# A minibinder against a lysozyme inhibitor of the LprI family

The target is a lysozyme inhibitor LprI family protein from Novosphingobium.

Target sequence: MGPQTGNVHWGLERSECRRLSELDALLNRTYQSKMRSLSPKDRLSLRDSQRAWLAGLNESCGLGNDAKILDEATSDCFADEVRKRIAQLQQY

Starting binder: MVYVVELMVSGRPLAAFESEEEAERFLRFLREQGRLPFMEDMDPDEIPDDPEELRRTAREFLRQ

Every structure and binding outcome described here is computed, and none has been measured.

## The third strand and the first helix

The first candidate is D41W, in the binder's third strand, where Asp41 forms a salt bridge with target Arg36. Following this change, the complex is predicted to be more stable, and the candidate becomes the incumbent, the design on which further changes are made. Trp41 lies against target Met35, Arg36 and Arg43, with a backbone hydrogen bond to Arg47. Methionine and the arginine stems offer nonpolar surface, and covering it with a broad ring is probably worth more than the ion pair.

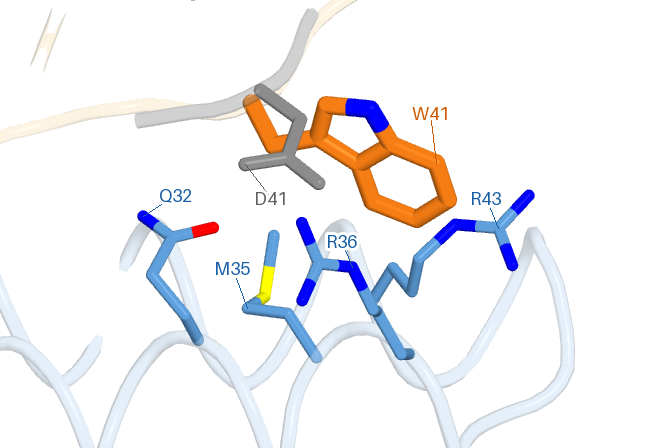
D41W beside target Gln32, Met35, Arg36 and Arg43, with the old side chain gray, the new one orange and the target's residues blue. These views use one predicted model apiece and draw its polar contacts as dashes; a bond that most other predictions lack is treated as absent in the text.

G34Q/W41Y exchanges that tryptophan together with Gly34, a binder loop residue that grazes target Trp10, Ala67 and Lys68. Predicted binding suffers, and the incumbent stays. The candidate has no reliable placement on the target, so I cannot read its contacts. Tyrosine may cover the patch less well, but the glutamine could equally be responsible.

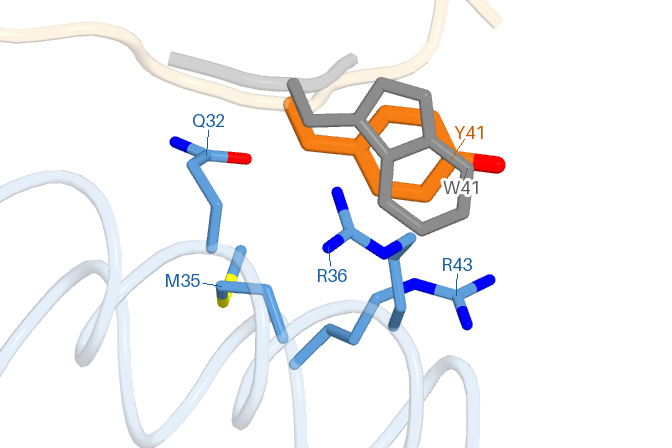
W41Y with target Gln32, Met35, Arg36 and Arg43.

L27H/M39E alters Leu27 in the binder's first helix, which just reaches target Asn28, and Met39 in its third strand, which rests on target Gln32 and makes backbone hydrogen bonds to Asn28 and Gln32. This candidate is modelled as a far weaker binder than the incumbent. Its pose is uncertain. Both changes trade a hydrophobic side chain for a polar one that costs more to strip of water, though their effects cannot be separated.

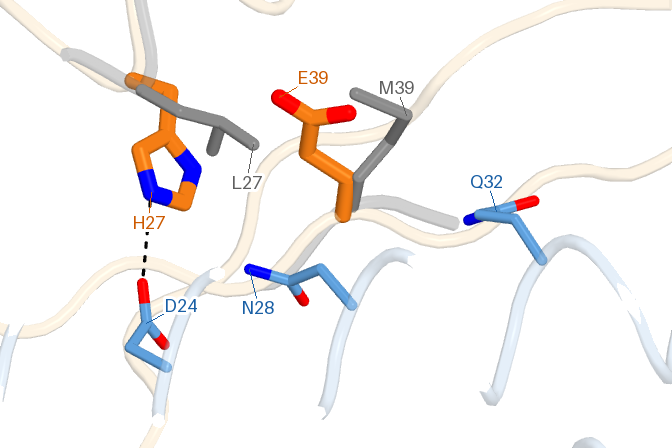
M39E and L27H with target Asp24, Asn28 and Gln32.

R31D reverses a charge on the same helix, where binder Arg31 lies along target Ser21, Asp24 and Ala25 and forms a salt bridge with Asp24. If it is introduced, the predicted verdict is impairment. No dependable pose emerges, but a carboxylate facing target Asp24 would likely be repelled.

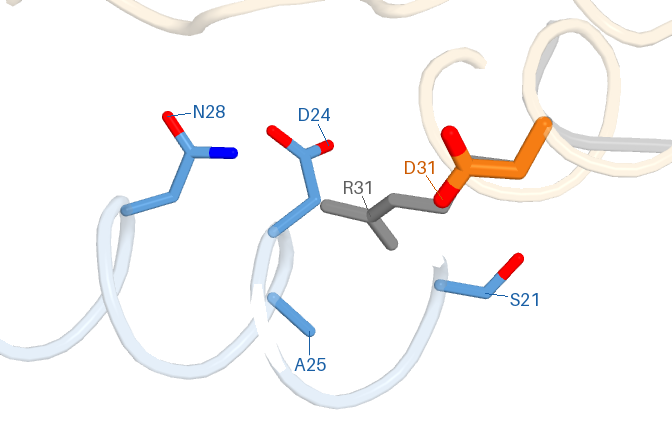
R31D with target Ser21, Asp24, Ala25 and Asn28.

L27K changes only binder Leu27, with its glancing contact to target Asn28. Should it be made, recognition of the target is expected to deteriorate, so the incumbent still carries D41W alone. Again the placement is unreliable. My inference is that the position prefers an uncharged, largely nonpolar side chain, whether for the interface or for the binder's own fold.

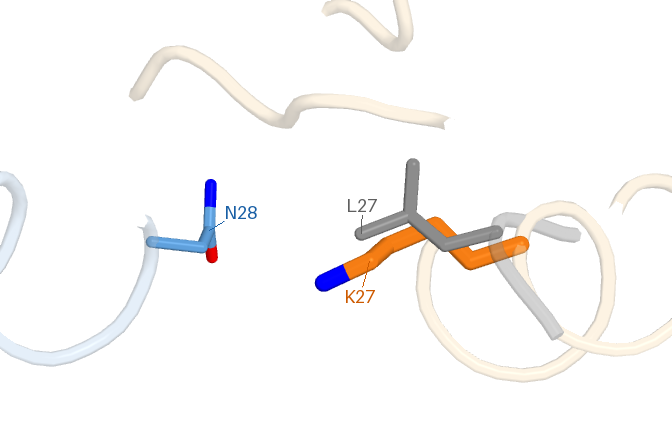
L27K with target Asn28.

## The loops and the helical face

G11Q/L27F pairs another replacement for that leucine with a change at binder Gly11, a loop residue with no steady target contact. Following these changes, the modelled complex is more stable, and both join the incumbent. Gln11 hydrogen bonds to the side chain and backbone of target Arg51 and leans on Leu54, while Phe27 settles against target Ala25 and Asn28. Either could supply the gain, since each engages surface its predecessor hardly reached. Binder Arg31 meanwhile loses its salt bridge to target Asp24 and its packing against Ala25, so that ion pair appears dispensable.

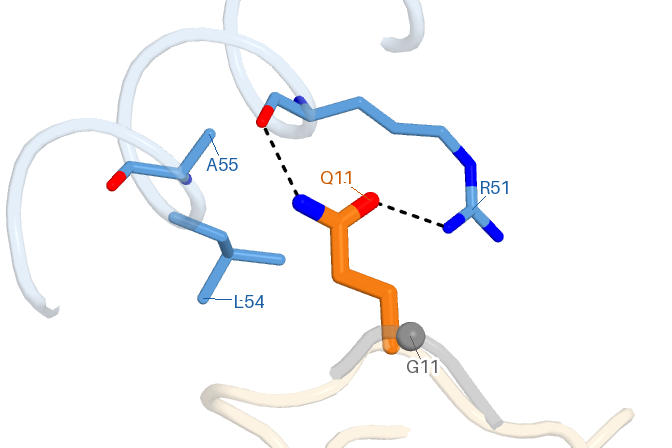
G11Q with target Arg51, Leu54 and Ala55.

V9T/L36A changes two hydrophobic loop residues of the binder. Val9 touches target Asn58, Leu63 and Ala67, and Leu36 touches target Asp24, Ala67, Ile69 and Phe78. Binding suffers in the prediction, and neither change is kept. Thr9 gains a hydrogen bond to the backbone of target Gly64 but leaves Ala67. Ala36 makes a backbone hydrogen bond with target Ala67 but packs only against Phe78, and binder Phe27 slips off target Ala25. The new hydrogen bonds apparently do not repay the lost packing.

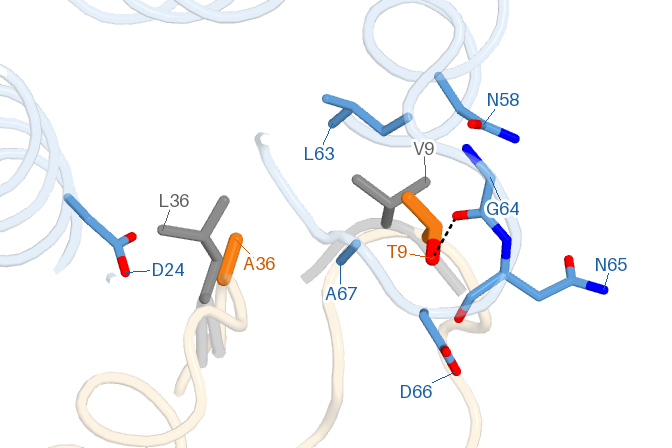
V9T and L36A with target Asp24, Asn58 and the loop from Leu63 to Ala67.

Q33W replaces Gln33, a residue of the binder's first helix with no lasting contact to the target. Built from the incumbent, this candidate is predicted to be the weaker binder. Trp33 finds only Gly2, near the target's amino terminus, and binder Glu40 loses its packing against target Arg51. A chain end probably offers too little firm surface to bury so large a ring.

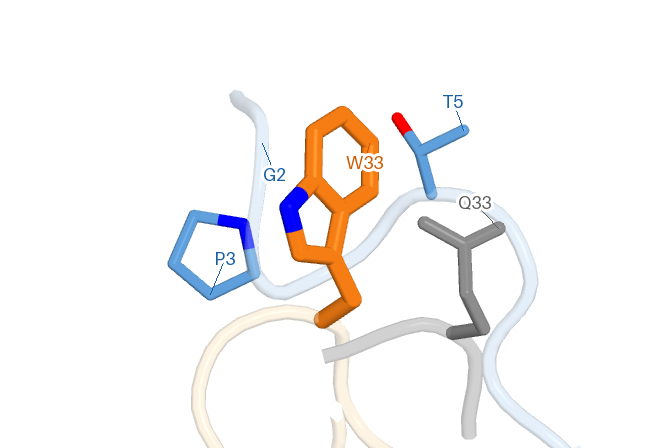
Q33W with target Gly2, Pro3 and Thr5.

R31W/R35V replaces two binder arginines: Arg31, which now hydrogen bonds to target Ser21, and the loop residue Arg35, which brushes target Asp66. With these introduced, the predicted verdict is a large improvement, and this is the new incumbent. Trp31 sits against target Leu20, Ser21, Asp24 and Phe78 and hydrogen bonds to Asp24. An indole suits such a site, offering a nonpolar face to the hydrophobic residues and an NH to the carboxylate.

The neighbors adjust too. Binder Phe27 gains target Asp24 and binder Met39 gains packing against target Asn28, while binder Val9 leaves target Ala67 and binder Leu36 leaves target Asp24 and Phe78. Val35 hardly touches the target, so the contacts point to the tryptophan, although the pair does not isolate it.

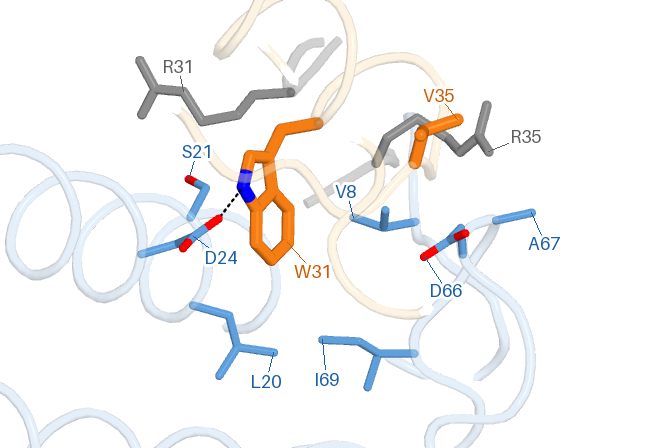
R31W and R35V with target residues including Leu20, Ser21, Asp24 and Asp66.

F27Q/L36H changes binder Phe27, now spread over target Asp24, Ala25 and Asn28, and binder Leu36, whose backbone now pairs with that of target Asp66. Recognition is expected to deteriorate, and the incumbent stands. His36 reaches target Ala67, Lys68 and Ile69 but loses the backbone pairing, and Gln27 only skims target Asp24 and Asn28. Losing the ring's cover of the target helix is a plausible cost, as is the rearranged loop contact.

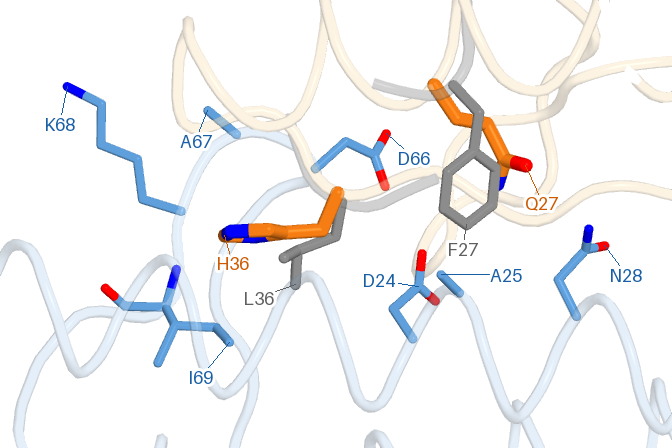
L36H and F27Q with target Asp24, Ala25, Asn28 and Asp66 through Ile69.

## Along the target's helices

M1Y/M39F changes the binder's first residue, which grazes target Arg43, and binder Met39, which lies on target Asn28 and Gln32 with a backbone hydrogen bond to Gln32. Following these changes, the complex is predicted to be far less stable. Yet Tyr1 hydrogen bonds to target Arg43, Phe39 keeps the methionine's contacts and adds a backbone hydrogen bond to target Asn28, and binder Glu40 and Trp41 also gain contacts. The contacts do not explain this result.

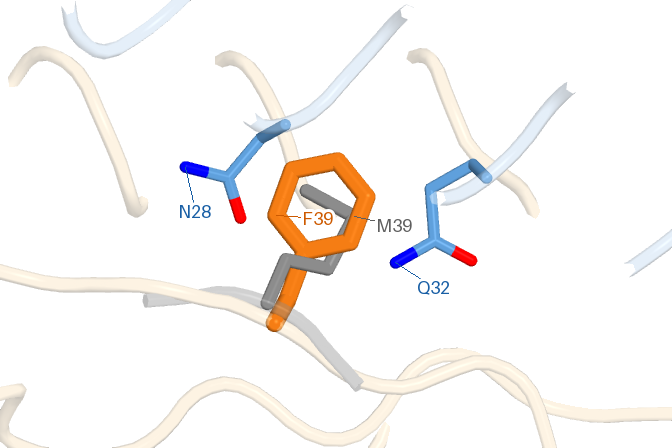
M39F with target Asn28 and Gln32.

E20T/W31R alters binder Glu20, the first helix's salt bridge partner for target Arg36, and returns arginine to the site where Trp31 meets target Leu20, Ser21, Asp24 and Phe78. Predicted binding suffers badly. Thr20 keeps a hydrogen bond to target Arg36 without the charge pairing, and Arg31 only hydrogen bonds to target Ser21, although binder Leu36 regains target Phe78. This fits an important role for Trp31, but the lost salt bridge may share the blame.

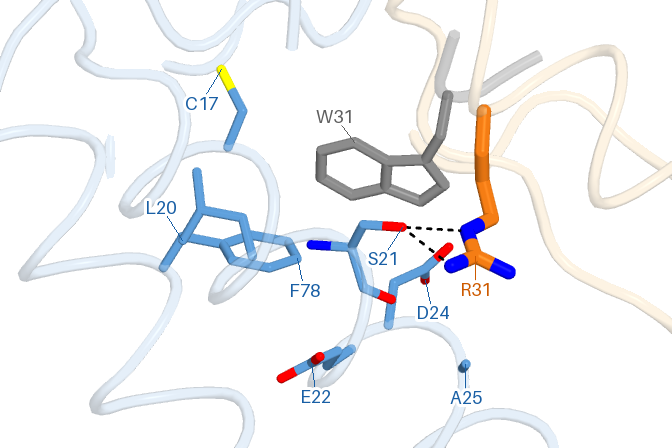
W31R with target residues including Leu20, Ser21, Asp24 and Phe78.

Q11E/F38Y changes binder Gln11, hydrogen bonded to the side chain and backbone of target Arg51, and the third strand's Phe38, nestled against target Tyr31, Gln50 and Leu54. The candidate is modelled as much the weaker binder. Glu11 forms a salt bridge with target Arg51 but loses the bond to its backbone, as might happen when an amide donor is removed. Tyr38 loses target Tyr31, and binder Met39 stops packing against target Gln32, while binder Val9 and Leu36 pick up target Ala67. The added hydroxyl may fit poorly, though either change could dominate.

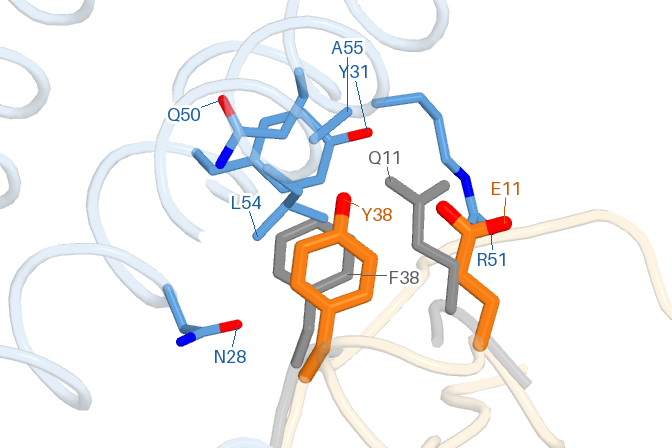
F38Y and Q11E with target residues including Tyr31, Gln50, Arg51 and Leu54.

## The target's loop and its arginine patch

V9S/G34Y changes binder Val9, which contacts target Asn58, Leu63, Asn65 and Asp66 and makes a backbone hydrogen bond to Asp66, and binder Gly34, which skims target Asp66, Ala67 and Lys68. Should both be made, predicted recognition deteriorates sharply. There is no trustworthy pose to inspect. Both candidates with a polar residue at binder position 9 fare worse, suggesting that valine's nonpolar surface matters, but each carries a second change.

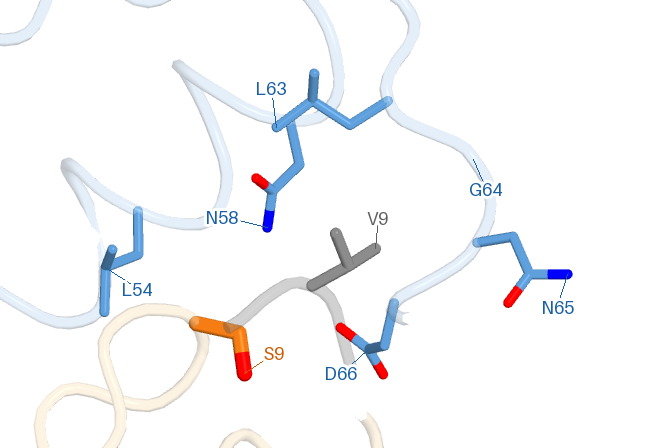
V9S, laid onto the earlier design's pose, with target Leu54, Asn58 and Leu63 through Asp66.

F27Y/G34M changes the same glycine along with binder Phe27, the ring over target Asp24, Ala25 and Asn28. The resulting complex is predicted to be about equally stable, and the incumbent is retained. Tyr27 stays against target Ala25 and hydrogen bonds to the Asp24 side chain and the backbones of both residues. Met34 reaches target Trp10 and Ile69. Both changes may be tolerated, or a gain from one may cancel a loss from the other.

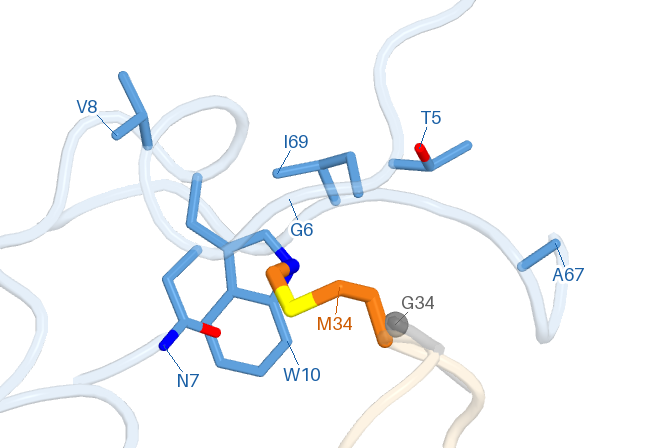
G34M with target residues including Val8, Trp10, Ala67 and Ile69.

E6G/W41R changes Glu6 in the binder's first strand, salt bridged to target Arg51, and binder Trp41, which covers target Met35, Arg36 and Arg43. Predicted binding suffers greatly, and the pose becomes uncertain. Electrostatics is a reasonable guess, since the pair removes a counter-charge and puts an arginine among the target's own. Glycine may also loosen the strand.

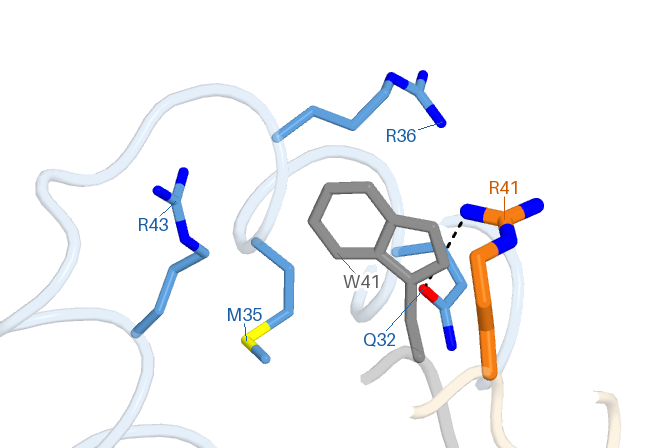
W41R with target Gln32, Met35, Arg36 and Arg43.

## The interface as a whole

The best design carries G11Q/L27F/R31W/R35V/D41W. It is predicted to bind far better than the start, with a confidently modelled interface.

Final binder: MVYVVELMVSQRPLAAFESEEEAERFFRFLWEQGVLPFMEWMDPDEIPDDPEELRRTAREFLRQ

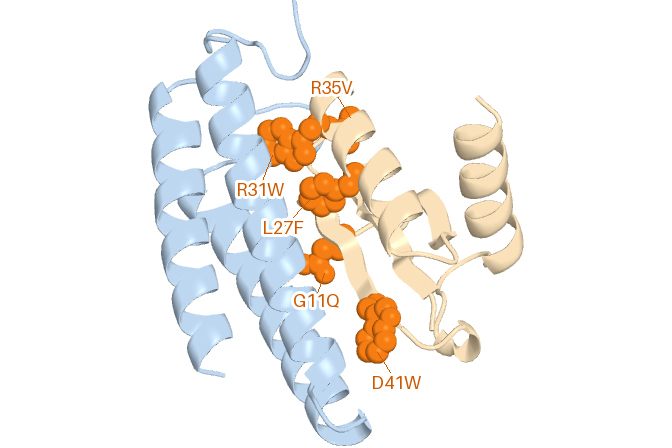
The final complex, with the target pale blue, the binder pale orange and the side chains that differ from the start as orange spheres.

The predictions favor aromatic side chains laid against the target's helices. Binder Trp41, over target Met35, Arg36 and Arg43, is the only gain isolated by a single change. Paired changes support Trp31 against target Leu20, Asp24 and Phe78, and Phe38 against target Tyr31, Gln50 and Leu54. They also support phenylalanine, or perhaps tyrosine, at binder position 27 and methionine at 39.

Around these, the favored design meets the target's arginines with acids: binder Glu6 with Arg51, Glu20 with Arg36, and Glu40 and Glu46 with Arg47. It keeps a neutral Gln11 that can bond to the backbone of target Arg51, a hydrophobic Val9 beside target Leu63, and backbone hydrogen bonds from binder Met8, Val9, Ser10 and Leu36 to target Asp66.

In the binder, the predictions disfavor lysine at 27, aspartate at 31 and tryptophan at 33. Less directly, they argue against polar residues at 9, alanine or histidine at 36, and tyrosine or arginine at 41. Extra bulk or hydrogen bonds alone do not ensure better predicted binding, and the rings that are favored lie on surface the target's helices provide.